Mutating an antibody Fv against a RES domain-containing protein

The target is a RES domain-containing protein from a Gemmatimonadota bacterium: MVSTPDQVLELWRVFPWDESAKTGARFSPSHIPPPTGRGRFDLPREISHVLYLAESPEHAVAEMIQPWRGRGLSAAHLRRATHPLALVRVTADISGTSVADLCDPEVLVNTGVAPDRSASRHRDVTQPLARRVWDRGFAGLRWWSSFWGDWHTCTLFTSRAAAGMSFGEPERLAITHAAVTGAAEWLGIELL

The starting Fv, numbered sequentially along each chain: VH: EVQLVQSGAEVKKPGESLKISCKGSGYNFIFSDLGWVRQMPGKGLEWMGIIDIYISAARYSPSFQGQVTISADKSITTAYLQWSSLKASDTAMYYCARDYDGDQYHFFDLWGQGTLVTVSS VL: DIVMTQTPLSSPVTLGQPASISCRSSQSFDEDSENDGLSWLQQRPGQPPRLLIYEADIQDSGVPDRFSGSGAGTDFTLKISRVEAEDVGVYYCMQEYQEPDTFGGGTKVEIK

In silico complex, binder last:
Amino acid sequence: MVSTPDQVLELWRVFPWDESAKTGARFSPSHIPPPTGRGRFDLPREISHVLYLAESPEHAVAEMIQPWRGRGLSAAHLRRATHPLALVRVTADISGTSVADLCDPEVLVNTGVAPDRSASRHRDVTQPLARRVWDRGFAGLRWWSSFWGDWHTCTLFTSRAAAGMSFGEPERLAITHAAVTGAAEWLGIELL
Amino acid sequence: EVQLVQSGAEVKKPGESLKISCKGSGYNFIFSDLGWVRQMPGKGLEWMGIIDIYISAARYSPSFQGQVTISADKSITTAYLQWSSLKASDTAMYYCARDYDGDQYHFFDLWGQGTLVTVSS
Amino acid sequence: DIVMTQTPLSSPVTLGQPASISCRSSQSFDEDSENDGLSWLQQRPGQPPRLLIYEADIQDSGVPDRFSGSGAGTDFTLKISRVEAEDVGVYYCMQEYQEPDTFGGGTKVEIK
């Protein structure tokens, strides 16, 4: 680790967890799925895989449970693909590269992106943006979460970022987990 | 309450224009895309197209390109489906649906009640 | 365009018995991804479609546990473990893997 690690990101991910999964396999904390074209900042898979990460545990959970806004969330909903959801810390040492902070107007202008286009939620707008960021040599991008406000998504291009990434010990999510209660409070989700 | 409420049933003649509406409430209208789906009498579902409400940009299924216009008015949280000249074959139920957007995935999670359009001479 | 083929077209089922509905795509979805873009919708008689399952196997909020989805690649399945009277209707698979979005032809579930 660098002795002055201001280039080290601490990020968070929620994922379906199989405790017996091998490193890198589906349902392990280190699994990096190939892009399908469904993610906002997906690149063609021959260019790079993409990992969507949050800057806090509460945000990582919020991205997963937000469909329950205006509805009730129970323990049964803390599952994906028949596996329990877990939270993991992802440490990314990006010393020697950088992440494009598209929330910064100067970075946005320097990447050649129209400000009104960068706010779109549509993949036909956001994926070309991600490709432009990649073409400029970045290891990822930082953008507003779908919630706006204080939260940001850090999207890493793993072909450039993976060598510096490490994954902490997963924590299984439960209705009583602090990240779940915090995310639900922020989103106005009733816990059942 | 989170909902999509569509305009009422329409009875029209071939050649007439029509604009039907879908009003979203209880959620942040511009942060989700909104799609339109046709169901002809006794038939299945057909995707007509979708609008990115934030930038007001619509995309269409090839089968409907040039046949309809999809638009939205952000100020009243309302999306529209519009024909300049109706045909008898446009007789169908029309649904709007919200395409709920996460960073990694999206899906149509909320559906309007439908608008029946009848076009007969 | 990706063609979604559903079988059976009609599934008459005795109350309390299981039902299984198959959906096959003309193009393989990426099996390594957790993001299939495959949904299952229920349309009860006289009602709009309702989301049951998204991303092939995730239940939407408020959907009973007797509904489950599975599959990857080209083959996807909706199962109802014990059919109830309220389950009568038409079930559609829908793909958002590649535009234009497309639906299966529908499977009518009815009580025999």
């Amino acid at each position: 680790m660098v002795s002055t690690p201001d280039q080290v990101l601490e990020l968070w991910r929620v994922f379906p967890w199989d405790e017996s999964a091998k490193t890198g396999a589906r349902f392990s904390p280190s699994h990096i799925p190939p892009p399908t074209g469904r993610g906002r900042f997906d690149l063609p898979r021959e260019i790079s895989h993409v990992l969507y990460l949050a800057e806090s545990p509460e945000h990582a959970v919020a991205e997963m449970i937000q469909p329950w806004r205006g509805r009730g969330l129970s323990a049964a909903h803390l599952r994906r693909a028949t596996h329990p959801l877990a939270l993991v810390r992802v440490t990314a040492d990006i010393s020697g590269t950088s992440v494009a902070d598209l929330c910064d107007p100067e970075v946005l202008v320097n990447t050649g992106v129209a400000p009104d286009r960068s706010a779109s939620r549509h993949r036909d707008v956001t994926q070309p943006l991600a490709r432009r960021v990649w073409d400029r040599g970045f290891a990822g991008l930082r953008w507003w979460s779908s919630f706006w406000g204080d939260w940001h998504t850090c999207t890493l291009f793993t072909s450039r970022a993976a060598a510096g990434m490490s994954f902490g010990e997963p924590e299984r999510l439960a209705i009583t987990h602090a990240a779940v209660t915090g995310a639900a409070e922020w989103l106005g989700i009733e816990l059942l | 309450e989170v909902q999509l409420v569509q305009s009422g049933a329409e009875v029209k003649k071939p050649g007439e224009s029509l604009k039907i509406s879908c009003k979203g409430s209880g959620y942040n209208f511009i942060f989700s895309d909104l799609g339109w789906v046709r169901q002809m009498p006794g038939k299945g579902l057909e995707w007509m197209g979708i609008i990115d409400i934030y930038i007001s940009a619509a995309r269409y299924s090839p089968s409907f390109q040039g046949q309809v216009t999809i638009s939205a008015d952000k100020s009243i949280t309302t999306a529209y489906l519009q024909w300049s000249s109706l045909k008898a074959s446009d007789t169908a139920m029309y649904y709007c649906a919200r395409d709920y957007d996460g960073d990694q995935y999206h899906f149509f999670d909320l559906w309007g009640q439908g608008t029946l359009v009848t076009v007969s001479s | 365009d990706i063609v979604m083929t559903q079988t059976p077209l009609s599934s008459p089922v005795t109350l309390g018995q299981p039902a299984s509905i198959s959906c096959r795509s003309s193009q393989s979805f990426d099996e390594d991804s957790e993001n299939d873009g495959l949904s299952w919708l229920q349309q009860r008689p006289g009602q709009p479609p309702r989301l049951l399952i998204y991303e092939a196997d995730i239940q939407d909020s408020g959907v009973p546990d007797r509904f489950s989805g599975s599959g990857a690649g080209t083959d996807f399945t909706l199962k109802i473990s014990r059919v109830e009277a309220e389950d009568v209707g038409v079930y559609y698979c829908m793909q958002e893997y590649q535009e234009p979005d497309t639906f299966g032809g529908g499977t009518k579930v009815e009580i025999k």

All structures and effects on binding here are computed estimates, untested by experiment.

Trial 1. How does VH Y105M with VL D32E compare with the parent, our best design so far, in affinity?

Prediction: It matches the parent closely. The starting Fv has no reliable docking position. In the variant, VH M105 lies against target M64, while VL E32 meets target P34 and hydrogen-bonds through its backbone to target H31. Neither mutation is kept.

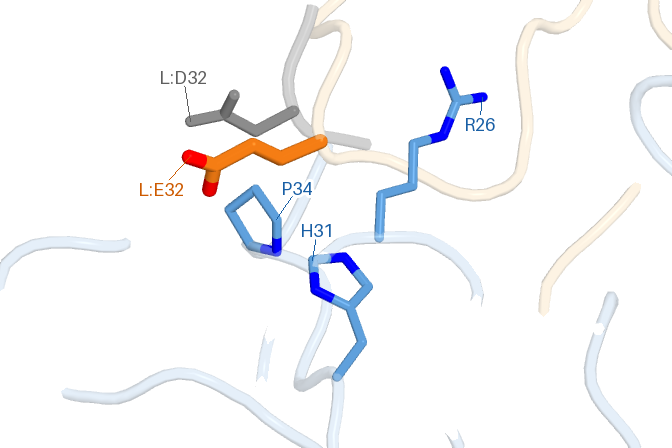
VL D32E beside target R26, H31 and P34, with the old side chain gray, the new one orange and target residues blue. Each close-up shows one of several predicted models, with close polar atoms joined by dashes; only those that persist from model to model count as bonds in the text.

Trial 2. True or false: VL D30E, D36W and S61M together weaken binding.

Prediction: True. Neither parent nor variant can be placed reliably on the target, so contacts cannot explain the loss. The parent stays.

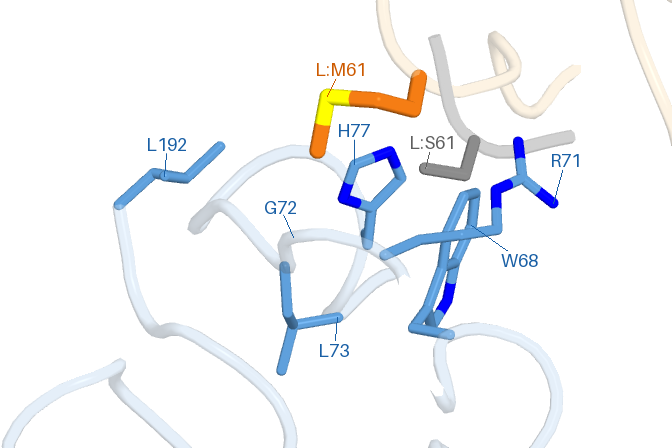
VL S61M with target W68, R71, G72 and H77.

Trial 3. Does combining VH F31N with VL D32E and G37Q gain affinity?

Prediction: Yes, and all three carry forward. The small, polar VH N31 hydrogen-bonds to target R121, and VL Q37 grazes target R38. VL E32 repeats its contacts from the first trial, which brought no gain, suggesting that its new companions matter.

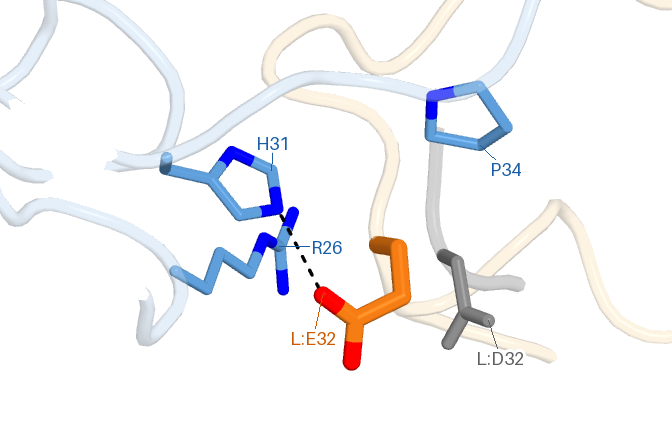
VL D32E with target R26, H31 and P34.

Trial 4. Is binding lower or higher after VH D101S and Y105L?

Prediction: Higher, making this the parent. VH S101 gives up a salt bridge to target R123. VH L105 keeps the tyrosine's contact with target P67 but loses M64, while VL D30 gains target P34. Leucine may fit the nonpolar proline better, but these contacts do not readily explain the gain.

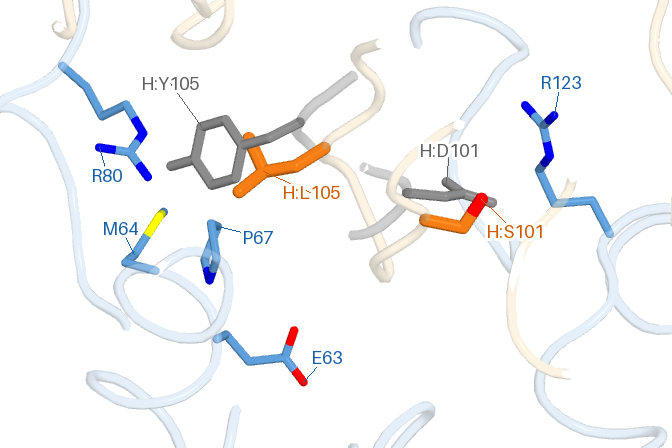
VH Y105L and D101S with target M64, P67 and R123.

Trial 5. What is the verdict on VH Y54R, A57I and L105M: tighter, looser or the same?

Prediction: Looser, so the parent stays. VH Y54 hydrogen-bonds to target D116; arginine loses that bond and brings positive charge close to target R121. Repulsion may outweigh the added packing of VH I57 against target H122 and VH M105 against target M64 and R80.

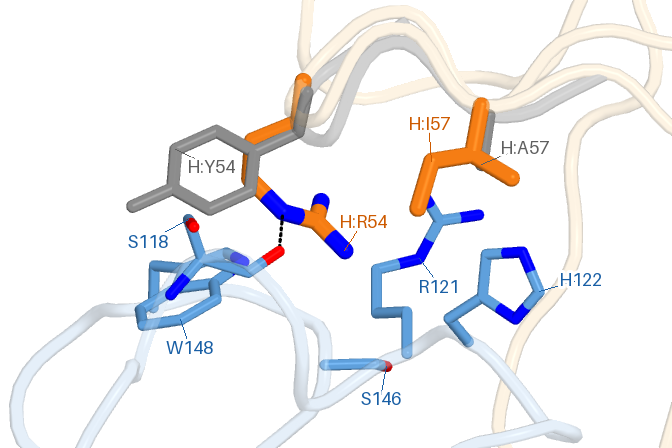
VH Y54R and A57I near target S118, R121 and H122, with the parent overlaid on the new pose.

Trial 6. Which binds more tightly, the parent or its VL D30E, E32Q and E34S variant?

Prediction: The parent, by far. Its VL D30 forms a salt bridge with target R45, and VL E34 pairs with target R13 while nestling against P16, H31 and P33. The rejected variant has no dependable pose, plausibly because it strips two negative charges from a loop facing arginines.

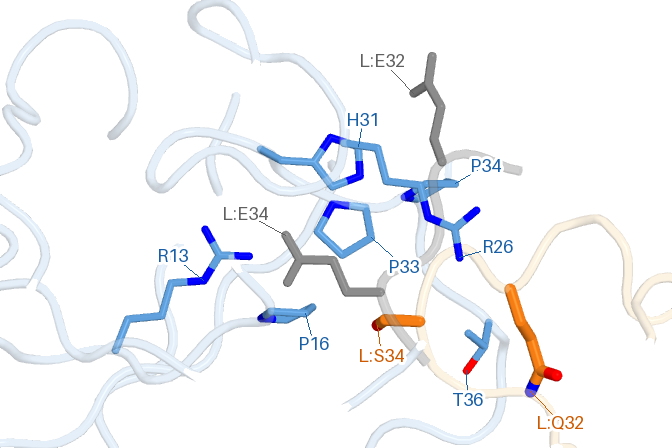
VL E34S and E32Q with target R13, P16, H31, P33 and P34.

Trial 7. How does VH N31Y with VL D30W and Q98E compare with the parent?

Prediction: It falls far short and is dropped. Bulky aromatics replace two polar partners of target arginines: VH N31 at target R121 and VL D30 at target R45. That may be why the variant no longer docks convincingly, though changing VL Q98, which skims target R38, could contribute.

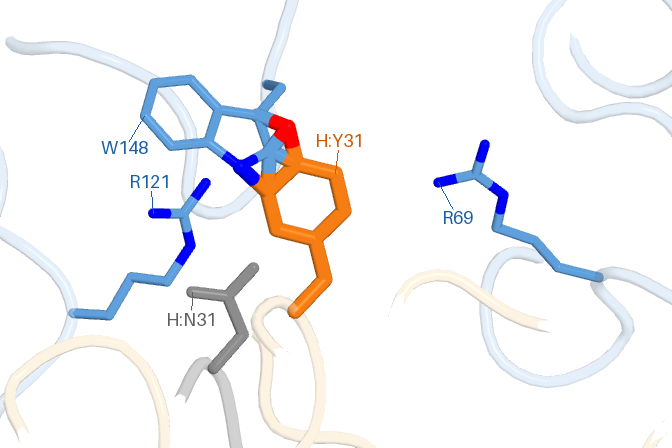
VH N31Y with target R69, R121 and W148.

Trial 8. True or false: VH N31W and Q104L with VL E32I weaken binding.

Prediction: True, and the parent stands. VH W31 reaches target R69 and W148 but forfeits the hydrogen bond to R121. VH L104 leaves target Y52, and VL I32 loses the backbone bond to target H31. The new hydrophobic surface apparently cannot repay those losses.

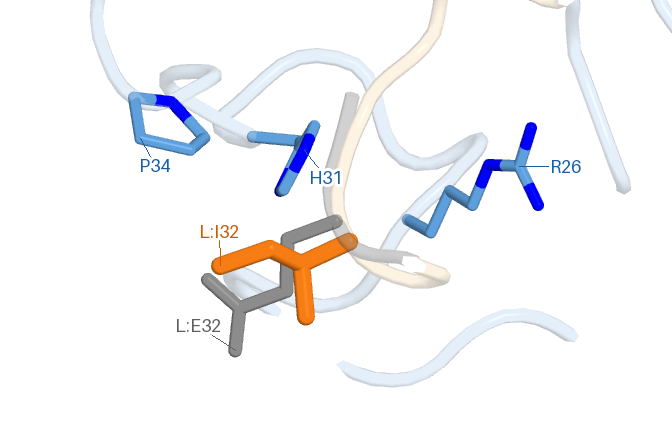
VL E32I with target R26, H31 and P34.

Trial 9. Do VH A57I and Y100F with VL I58N raise affinity?

Prediction: Yes, and all are kept. Lacking tyrosine's hydroxyl, VH F100 loses a hydrogen bond to target Q66 but still rests against Q66 and P67. VH I57 makes no lasting contact, and VL N58 eases away from target R79 and R80. The benefit may be indirect, since VH D103 gains a hydrogen bond to target T153.

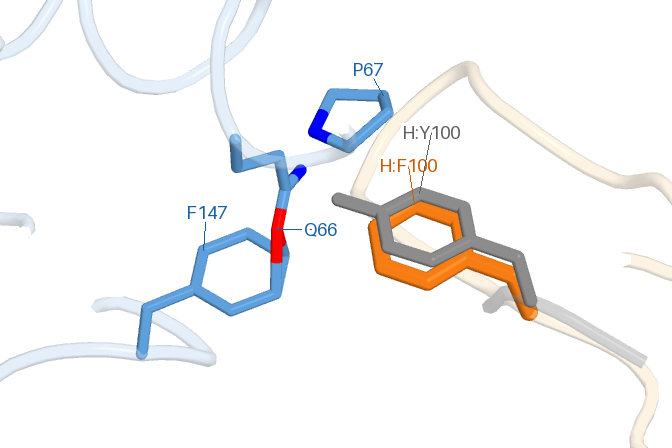
VH Y100F with target Q66, P67 and F147.

Trial 10. Is binding lower or higher after VH I55D and D109L with VL Y97E?

Prediction: Higher, giving a new parent with a shifted pose. VH I55 lies against target D124, whereas its aspartate replacement meets target H122, plausibly a better polar match. VH L109 covers target P67 and R71, where aspartate only brushed R71. VL E97 remains peripheral, near target R38.

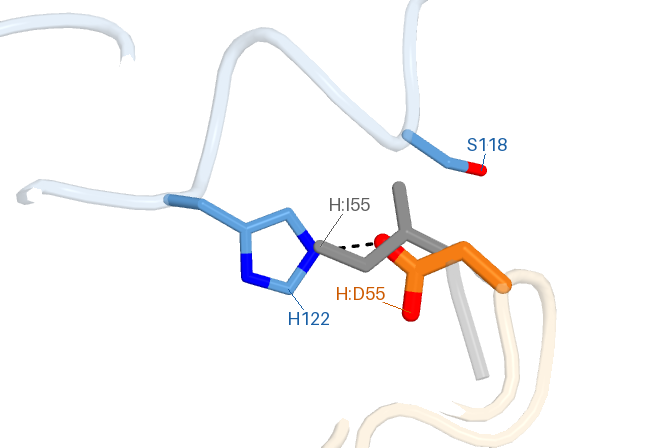
VH I55D near target S118 and H122, with the parent overlaid on the new pose.

Trial 11. What is the verdict on VH S101Y with VL N58Q: tighter, looser or the same?

Prediction: Much looser, so both are discarded. Serine makes only glancing contact, while VH Y101 hydrogen-bonds to target R123 and the R121 backbone, and VL Q58 leans on target R79 and R80. Yet contacts with target R40, G70 and H77 are lost elsewhere. Accommodating the large ring may strain the wider interface.

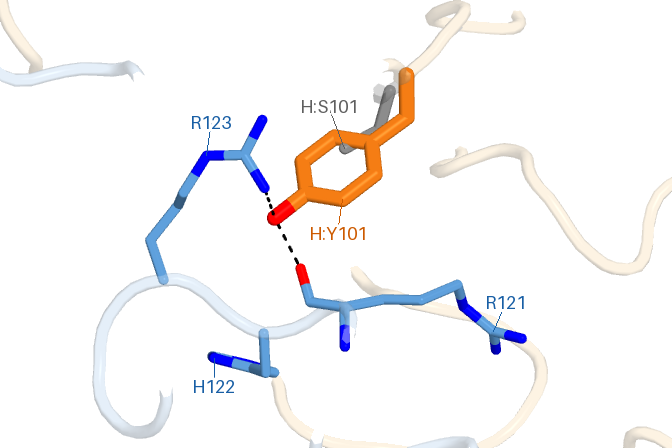
VH S101Y with target R121, H122 and R123.

Trial 12. Which binds more tightly, the parent or its VH D55V and L109D variant?

Prediction: The parent, which stays. VH V55 loses contact with target H122. VH D109 forms a salt bridge with target R71 but surrenders leucine's packing against P67 and R71. Although neither mutation is isolated, the new charge pair seems insufficient to offset the losses.

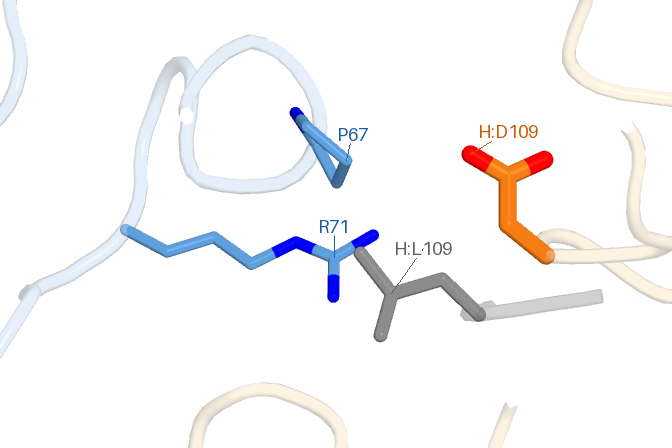
VH L109D with target P67 and R71.

Trial 13. How does VH N31P with S32F compare with the parent in affinity?

Prediction: It outperforms the parent and replaces it. VH N31, by now hydrogen-bonded to the backbone of target S146, gives way to a proline that fits against target R121, F147 and W148 and bonds through its backbone to R69. The compact ring may suit this aromatic patch and stiffen the loop. VH F32 only brushes the target.

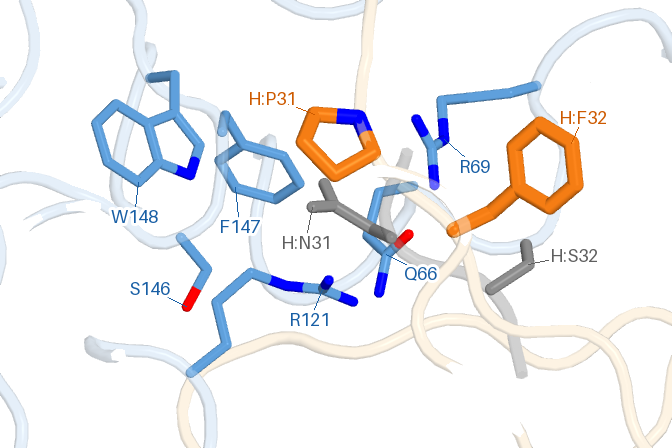
VH N31P and S32F with target R69, R121, F147 and W148.

Trial 14. True or false: VH Y54R and Q104F with VL E31P weaken binding.

Prediction: False; binding is roughly equal, and the parent is retained. VH R54 abandons target W148 and again approaches the like-charged R121. VH F104 trades target Y52 for E63, M64 and a backbone bond to R80, perhaps compensating. VL P31 preserves the backbone bond to target R26.

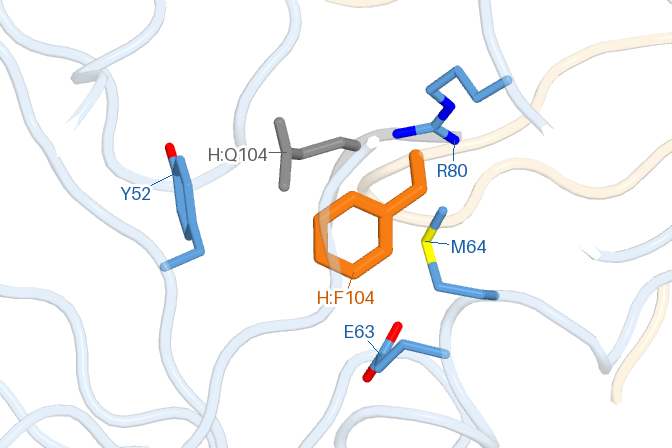
VH Q104F with target Y52, E63, M64 and R80.

The best design comes from trial 13 and is predicted to bind far better than the start. It carries VH F31P, S32F, I55D, A57I, Y100F, D101S, Y105L and D109L, plus VL D32E, G37Q, I58N and Y97E: VH: EVQLVQSGAEVKKPGESLKISCKGSGYNFIPFDLGWVRQMPGKGLEWMGIIDIYDSIARYSPSFQGQVTISADKSITTAYLQWSSLKASDTAMYYCARDFSGDQLHFFLLWGQGTLVTVSS VL: DIVMTQTPLSSPVTLGQPASISCRSSQSFDEESENDQLSWLQQRPGQPPRLLIYEADNQDSGVPDRFSGSGAGTDFTLKISRVEAEDVGVYYCMQEEQEPDTFGGGTKVEIK

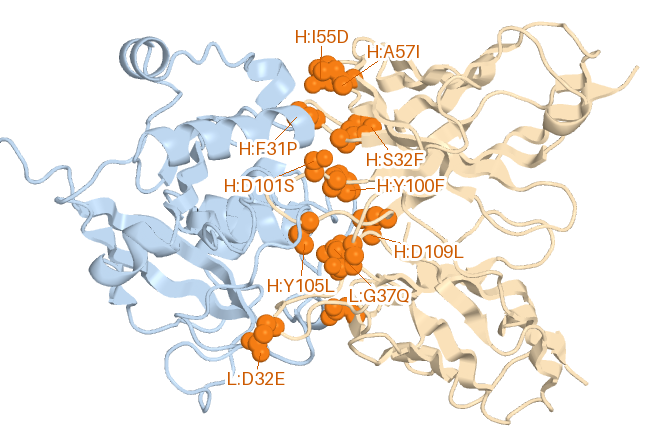
The final complex, with the target pale blue, the binder pale orange and side chains differing from the start as orange spheres.

Against this target, the predictions favor acidic side chains facing its arginines. VL D30, E34, E55, D60 and D101 pair with target R45, R13, R80, R71 and R38, respectively. VH D33 and D52 share target R121, and VH D103 holds target R40. VH D55 adds a hydrogen bond to target H122.

They also favor nonpolar packing: VH F100, L105, F107 and L109 around target P67, and VH I30, P31 and Y54 at the patch formed by target F147 and W148.

Because mutations come in groups, individual blame is uncertain. Still, the predictions argue against disturbing the acids at VL 30, 32 and 34, placing large aromatics at VH 31 or 101, or setting an arginine at VH 54 beside target R121.